# Mutating a minibinder against a Paenibacillus helix-turn-helix protein

The binder covers a mostly helical surface, where phenylalanine, isoleucine and methionine side chains form hydrophobic patches among acidic residues. This surface belongs to the target, a helix-turn-helix conjugative transposon-like domain-containing protein from Paenibacillus.

Target sequence: METKDDQRAVPDDEEFLNLLRKARENDPESTLKLIELFKGDILHTSKFIHMSKEDAVSDIILEFLEMIKERKD

Starting minibinder, 88 residues: QREREREREREIERIESMSPSEIRRVAELAIASGYGNAEDINIGYLSEEEWRALAAVIYNIFKSRIPDEDFLAELVRRILILIIRNAQ

Folding the sequences together gives this model.
């Protein structure tokens, strides 16, 4: 039971890379964790897009998901 | 207006043709020039100077949580295109 109030923890490099690797292997829990880690950053960035906040957030999340699916060289 | 639309398309094509290392360099140079914390960028009109400042801002927003430089640069590029495509 690890109920934590640490909602904006900065992952170390290994944690990020491991989450990305698992998300690229179609692990939905890792994908959701990545999005949750960046939720505040996504909201911050949405302010620069001239559309509704909800649409801007959705479009940024879609870009994020497409990048996860891309193969790395 | 039609001129603004052509400028927007031209900028999108330019950004789409840039490599991750080129995007990173633009953001880093803009940060070094003092634009990384600019929160009053005029999104309704994007000059060359303004999209570079915006690259720096987006880069700074995500930099602490994305250690993979290529992933970060690509995210910056995609968000820039979203902003430019929706600019007025």
């Amino acid at each position: 039971m690890e109920t934590k109030d640490d909602q904006r923890a900065v992952p170390d490099d290994e944690e990020f890379l491991n989450l990305l690797r698992k998300a690229r292997e179609n692990d939905p829990e890792s994908t959701l964790k990545l999005i949750e880690l960046f939720k505040g950053d996504i909201l911050h960035t949405s302010k620069f897009i001239h559309m509704s906040k909800e649409d801007a957030v959705s479009d940024i999340i879609l870009e994020f998901l497409e990048m996860i699916k891309e193969r790395k060289d | 207006q039609r001129e603004r639309e052509r400028e927007r398309e031209r900028e999108i094509e330019r950004i789409e043709s840039m490599s991750p290392s080129e995007i990173r360099r633009v953001a880093e140079l803009a940060i070094a020039s003092g634009y990384g914390n600019a929160e009053d960028i005029n999104i309704g009109y994007l000059s060359e100077e303004e999209w570079r400042a915006l690259a720096a801002v987006i880069y700074n927003i995500f930099k602490s949580r994305i250690p993979d430089e290529d992933f970060l640069a690509e995210l910056v590029r995609r968000i820039l295109i979203l902003i430019i495509r929706n600019a007025q």

All structures and binding effects here are computed, not measured. Each design mutates the reference, meaning the best binder so far, and is compared with it. Mutations carry forward only when a design becomes the reference.

## Design 1: Gln1Glu, Ile43Phe

Problem: The binder's loop residue Ile43 rests on target Phe48, while its Gln1 has no steady contact. Would you keep this variant or drop it?

Solution: Either way; predicted binding hardly shifts, so the starting design remains the reference. Phe43 also meets target Phe48, suggesting that either hydrophobic side chain serves.

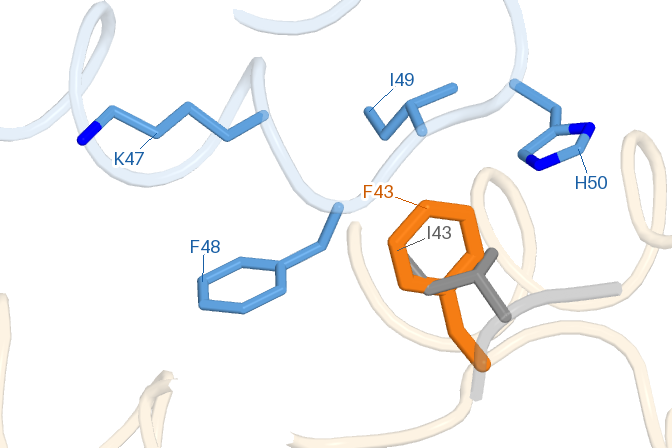
Ile43Phe near target Phe48 and His50, with the old side chain gray, the new one orange and target residues blue. Only one of the repeated predictions is pictured each time, with dashes for its possible hydrogen bonds; a bond that most other predictions lack is treated as absent in the text.

## Design 2: Gly44Ala, Glu74Asp

Problem: Binder Glu74, in helix 4, touches target Met67 near the like-charged Glu70. The binder's loop residue Gly44 has no stable partner. True or false: these mutations would boost affinity.

Solution: False; predicted affinity stays about level. Ala44 gains no contact, and Asp74 keeps the same neighbours, so any repulsion probably persists.

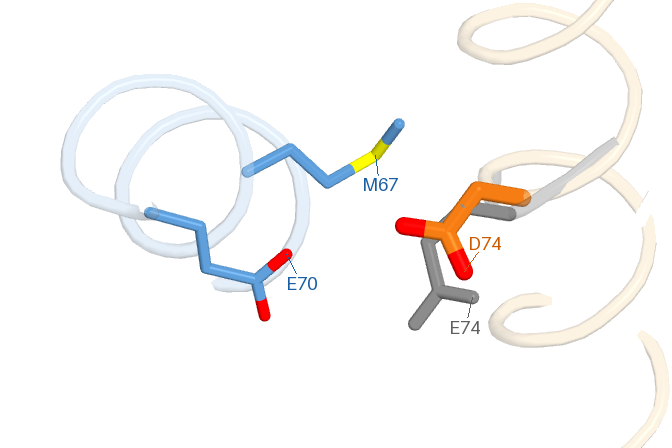
Glu74Asp beside target Met67 and Glu70.

## Design 3: Ile66Gly, Pro67Ile

Problem: In the binder loop before helix 4, Ile66 covers target Phe16 and Phe38, and Pro67 meets target Asp13 and Phe16. Is the variant a stronger or weaker candidate?

Solution: Far weaker, the prediction says. Ile67 takes over both target rings, while Gly66 only grazes target Val10 and Asp13. Adding glycine and removing proline may leave the loop too flexible.

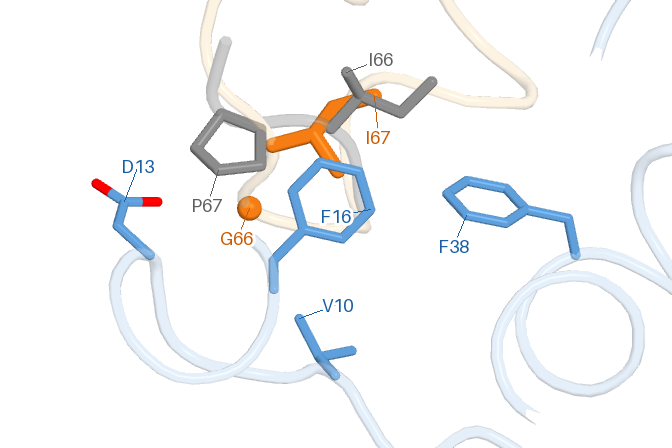
Ile66Gly and Pro67Ile with target Val10, Asp13, Phe16 and Phe38.

## Design 4: Glu74Pro, Leu82Met

Problem: On binder helix 4, Glu74 touches target Met67, and Leu82 nestles against target Ile49, Asp59 and Ile60. Classify binding after mutation as increased, decreased or unchanged.

Solution: Sharply decreased, as modelled. Both positions keep their packing partners and Met82 adds target Glu63, so those contacts do not explain the drop. Proline, lacking a backbone amide hydrogen, may disrupt the helix.

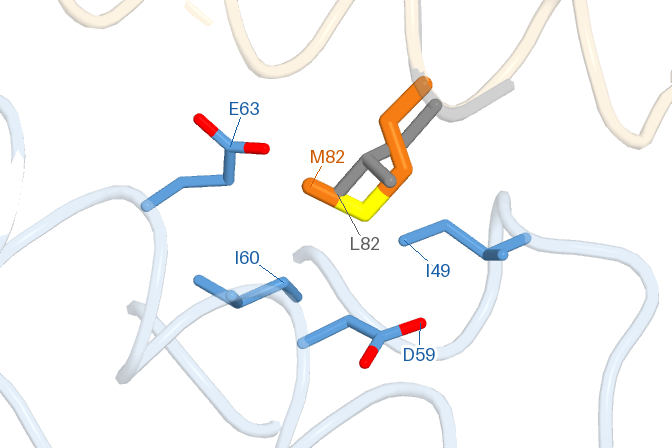
Leu82Met among target Ile49, Asp59, Ile60 and Glu63.

## Design 5: Leu75Trp, Asn86Ser

Problem: On the same helix, Leu75 contacts target Phe64 and Met67, and Asn86 lies against target Ile49, His50 and Met51. Keep the variant or drop it?

Solution: Drop it; predicted binding suffers. Trp75 additionally reaches target Ile60 and Glu63, while Ser86 trades packing for a hydrogen bond to the target's His50 backbone. Tryptophan may be too bulky, or serine too small.

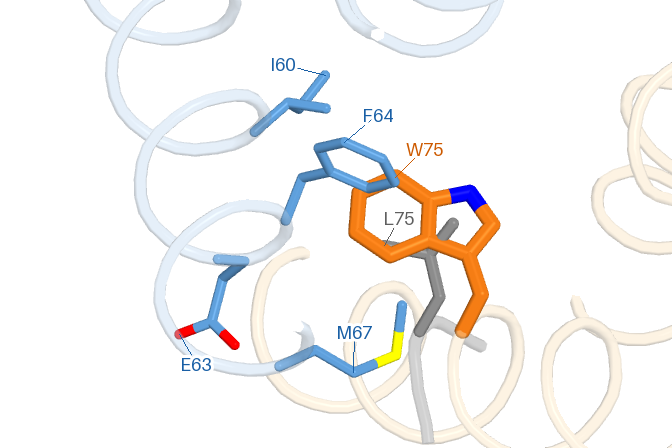
Leu75Trp with target Ile60, Glu63, Phe64 and Met67.

## Design 6: Ile43Lys, Trp51Phe, Leu54Ile, Ala56Ser

Problem: Binder Ile43 and, in helix 3, Leu54 both press on target Phe48. Trp51 and Ala56, in that same helix, make no steady contact. True or false: these mutations would raise affinity.

Solution: False; computed affinity goes down. None of the new residues holds the target. Losing hydrophobic cover on target Phe48 probably outweighs a new salt bridge from binder Asp68 to target Arg71.

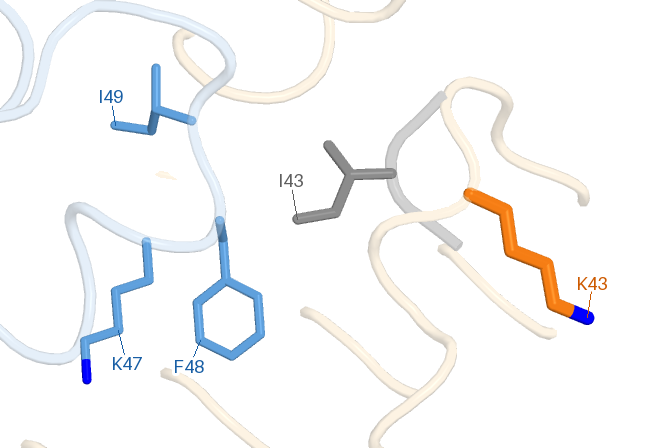
Ile43Lys near target Lys47, Phe48 and Ile49.

## Design 7: Glu39Phe, Trp51Phe, Leu54Ile, Leu75Phe

Problem: Binder Leu54 touches target Phe48, and Leu75 touches target Phe64 and Met67. The binder's Trp51 and loop residue Glu39 lack stable partners. Is this a stronger or weaker candidate?

Solution: Much weaker, by prediction. Phe75 adds target Ile60, but Ile54 again loses target Phe48. That loss may matter, as may effects of Phe39 and Phe51 on the binder's fold; no mutation is isolated.

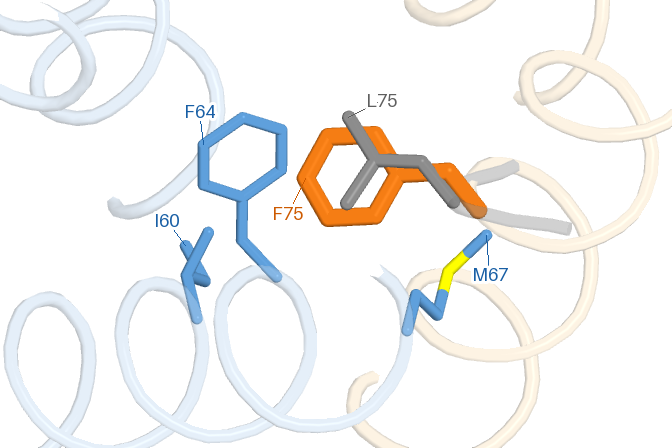
Leu75Phe beside target Ile60, Phe64 and Met67.

## Design 8: Arg65Ile, Phe71Trp, Leu75His, Leu82Phe

Problem: The binder's loop residue Arg65 forms a salt bridge with target Asp41, near the target's like-charged Arg8. On helix 4, Phe71 contacts target Phe16, Leu20, Phe64 and Met67, with binder Leu75 and Leu82 continuing the hydrophobic face. Is binding increased, decreased or unchanged?

Solution: Greatly decreased in the prediction, which finds no reliable placement for the binder. Removing the salt bridge while adding bulk and polarity to that face is a plausible cause.

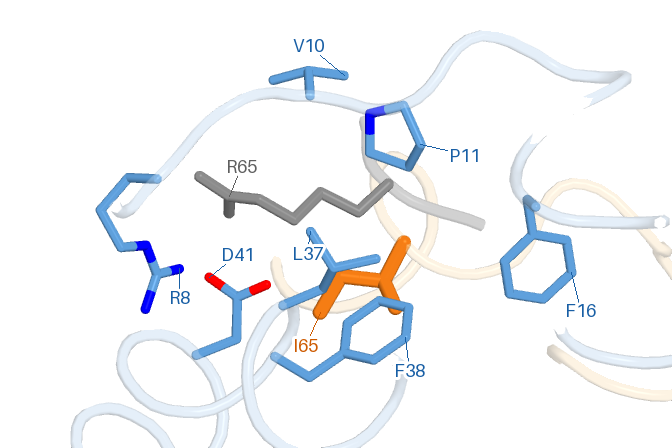
Arg65Ile, with the variant overlaid on the reference's pose, near target Arg8, Phe38 and Asp41.

## Design 9: Gln1Ser, Phe71Met, Glu74Asp, Leu75Phe

Problem: Binder Phe71, Glu74 and Leu75 surround target Met67, the two hydrophobic residues also touching target Phe64. Binder Gln1 has no steady contact. Would you keep or drop this variant?

Solution: Keep it; predicted binding improves, and all four mutations enter the new reference. Met71 exchanges target Phe64 for target Arg71, with which Asp74 forms a salt bridge. Phe75 covers target Glu63, Phe64 and Met67. Flexible methionine may accommodate the neighbouring ring, though the credit belongs to the combination.

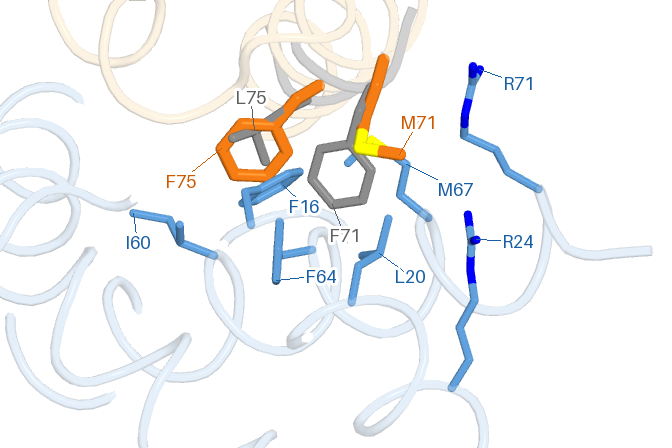
Phe71Met and Leu75Phe with target Phe16, Leu20, Phe64, Met67 and Arg71.

## Design 10: Ser33Arg, Ala38Val, Ile43Phe, Met71Phe

Problem: Binder Met71 touches target Phe16, Leu20, Met67 and Arg71. In the binder's loop, Ile43 rests on target Phe48 and Ala38 brushes it, while Ser33 in helix 2 has no partner. True or false: these mutations would boost affinity.

Solution: False; modelled affinity falls. Phe71 adds target Phe64 and Ile68, Phe43 keeps its partner, and Arg33 and Val38 make no lasting contact. Binder Phe75 changes neighbours, hinting that rings at both 71 and 75 crowd each other.

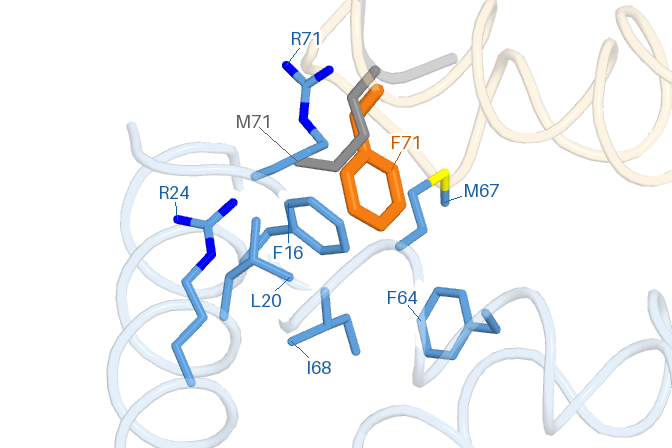
Met71Phe among target Phe16, Leu20, Phe64, Met67, Ile68 and Arg71.

## Design 11: Val57His, Glu69Pro

Problem: Binder Val57, in helix 3, sits against target Phe48. Glu69, early in binder helix 4, has no steady contact. Would the variant be stronger or weaker?

Solution: Weaker, it seems from the prediction. His57 keeps target Phe48 and hydrogen-bonds to target His44. A polar ring may suit this hydrophobic spot poorly, although the proline could also contribute.

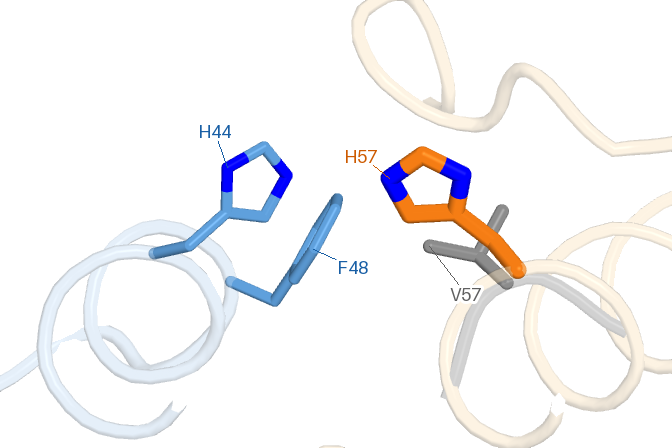
Val57His beside target His44 and Phe48.

## Design 12: Ile15Leu, Val57His

Problem: Histidine again replaces the binder valine on target Phe48, now alongside a mutation at Ile15, outside the interface in helix 1. Classify binding as increased, decreased or unchanged.

Solution: Decreased, as computed. His57 touches target Phe48 without the hydrogen bond, and Leu15 gains no contact. Two losses sharing Val57His point toward the histidine, though neither isolates it.

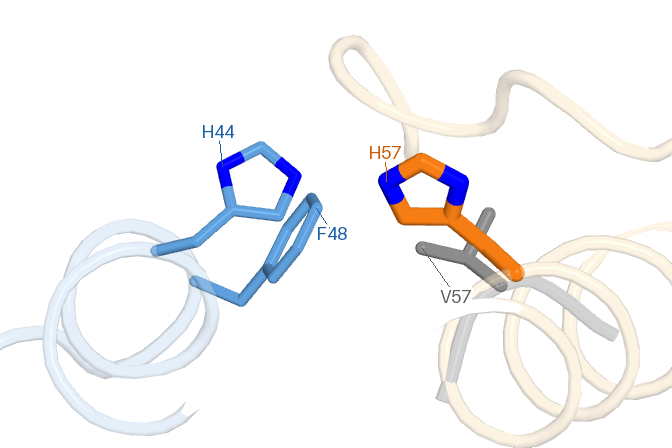
Val57His with target His44 and Phe48.

## Design 13: Leu54Tyr, Val57Ile, Ile79Met, Ile83Leu

Problem: Binder Leu54 and Val57 join Ile83 from helix 4 around target Phe48, while binder Ile79 meets target Ile60. Keep the variant or drop it?

Solution: Drop it; binding is expected to suffer. All four positions keep their partners, and Met79 adds target Glu63. However, binder Ile43 loses target Phe48 and binder Asp74 loses target Met67, suggesting that the new shapes disturb the surrounding fit.

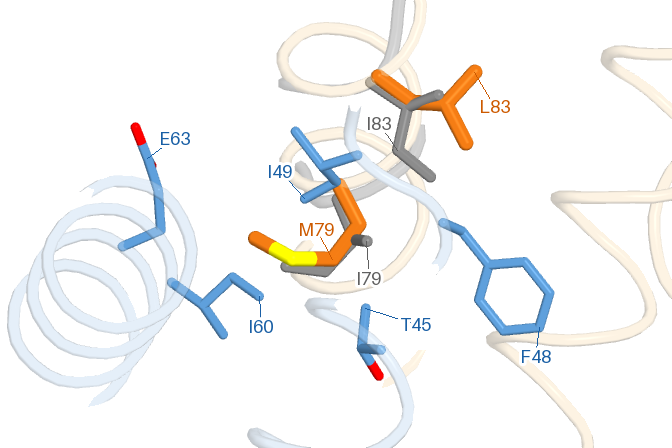
Ile79Met and Ile83Leu near target Phe48, Ile60 and Glu63.

## Design 14: Arg65Phe, Met71Gln, Arg78Trp, Asn86Tyr

Problem: Binder Arg65 pairs with target Asp41, and Arg78 in helix 4 with target Glu63 and Glu70. Binder Met71 covers the patch around target Phe16, and Asn86 meets target Ile49 and Met51. True or false: replacing them would raise affinity.

Solution: False; predicted affinity drops steeply, and no dependable binding arrangement emerges. Aromatic rings cannot replace the salt bridges, and glutamine is more polar than methionine; either could contribute.

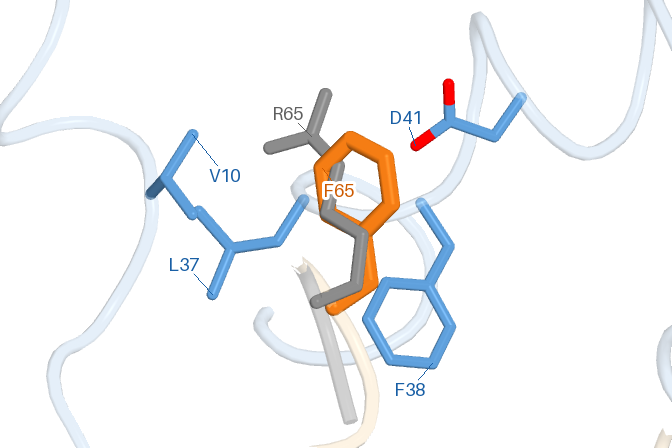
Arg65Phe, with the variant superimposed on the reference's pose, near target Val10, Leu37, Phe38 and Asp41.

## Design 15: Asp68Ser, Ile79Met, Leu82Gly, Ile83Leu

Problem: Binder Leu82 contacts target Ile49, Asp59 and Ile60, flanked by Ile79 on target Ile60 and Ile83 on target Phe48. The binder's loop residue Asp68 skims target Arg71. Is the variant stronger or weaker?

Solution: Far weaker, as modelled. Gly82 only grazes target Glu63, Leu83 shifts to target Ile49 and Asp59, and binder Ile41 replaces Ile43 and Leu54 on target Phe48. Glycine probably leaves a gap and loosens the helix.

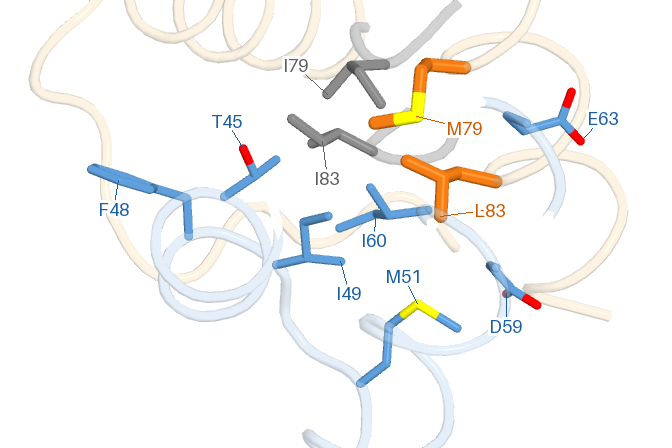
Ile79Met and Ile83Leu with target Phe48, Ile49, Asp59, Ile60 and Glu63.

## Design 16: Gly36Leu, Ile43Tyr, Asp74Glu, Phe75Leu

Problem: Binder Asp74 pairs with target Arg71, Phe75 covers target Glu63, Phe64 and Met67, and Ile43 touches target Phe48. The binder's loop residue Gly36 has no partner. Is binding increased, decreased or unchanged?

Solution: Decreased, by prediction. Tyr43 keeps target Phe48, but Glu74 loses the salt bridge and Leu75 loses target Glu63. These two reversions may undo the fit around binder Met71, though the loop mutations could also matter.

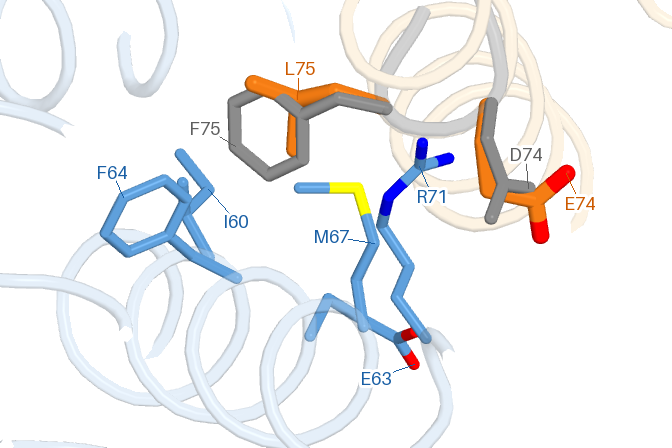
Asp74Glu and Phe75Leu near target Glu63, Phe64, Met67 and Arg71.

## Design 17: Glu11Leu, Arg65Lys

Problem: Binder Arg65 leans on target Phe38 and pairs with target Asp41. Glu11, in binder helix 1, makes no steady contact. Would you keep or drop this variant?

Solution: Keep it; predicted binding improves, making this the reference. Lys65 retains the salt bridge, lies against target Val10, Leu37, Phe38 and Asp41, and hydrogen-bonds to the target's Leu37 backbone. Its compact charged tip may fit better, although Leu11, still without a target contact, could help indirectly.

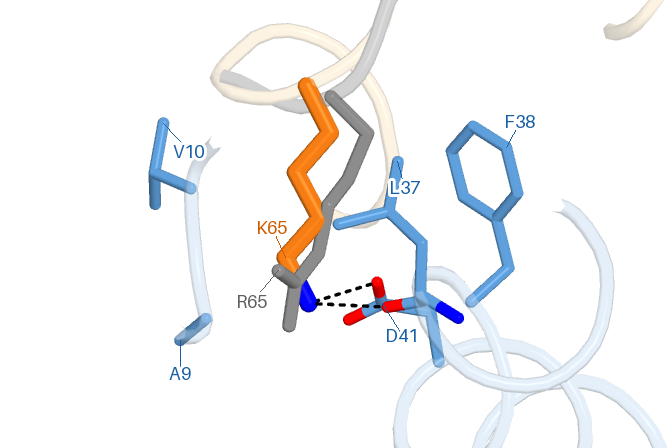
Arg65Lys among target Val10, Leu37, Phe38 and Asp41.

## The final design

Design 17 is the best overall, carrying Gln1Ser, Glu11Leu, Arg65Lys, Phe71Met, Glu74Asp and Leu75Phe. Its predicted binding is far better than the starting design's, and its interface is modelled with confidence.

Final sequence: SRERERERERLIERIESMSPSEIRRVAELAIASGYGNAEDINIGYLSEEEWRALAAVIYNIFKSKIPDEDMLADFVRRILILIIRNAQ

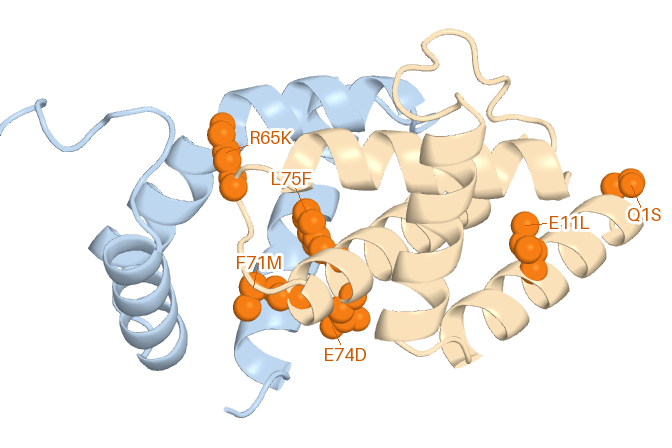
The final complex, with the target pale blue, the binder pale orange and side chains that differ from the start as orange spheres.

## What this target wants from a binder

The predictions favor a hydrophobic face on binder helix 4, with flexible Met71 against target Phe16 and Leu20, aromatic Phe75 against target Phe64 and Met67, and aliphatic Ile79 and Leu82 against target Ile60. They also favor nonpolar cover for target Phe48, supplied by binder Ile43, Leu54, Val57 and Ile83, and for target Phe38, supplied by binder Phe62 and Ile66.

Around these patches, the favored charges complement the target's. Binder Lys65 pairs with target Asp41, and binder Arg78 with target Glu63 and Glu70. A binder aspartate meets target Arg71: Asp74 in design 9, Asp68 in the final design.

Because mutations come in groups, the warnings are inferences. The predictions disfavor glycine at binder positions 66 and 82, proline at 74, polar residues at 43 and 57, isoleucine at 54, and losing the positive charges at 65 and 78. Fit appears to matter more than bulk, since designs with tryptophan at 75, or phenylalanine at both 71 and 75, reach additional target residues yet are predicted to bind less well.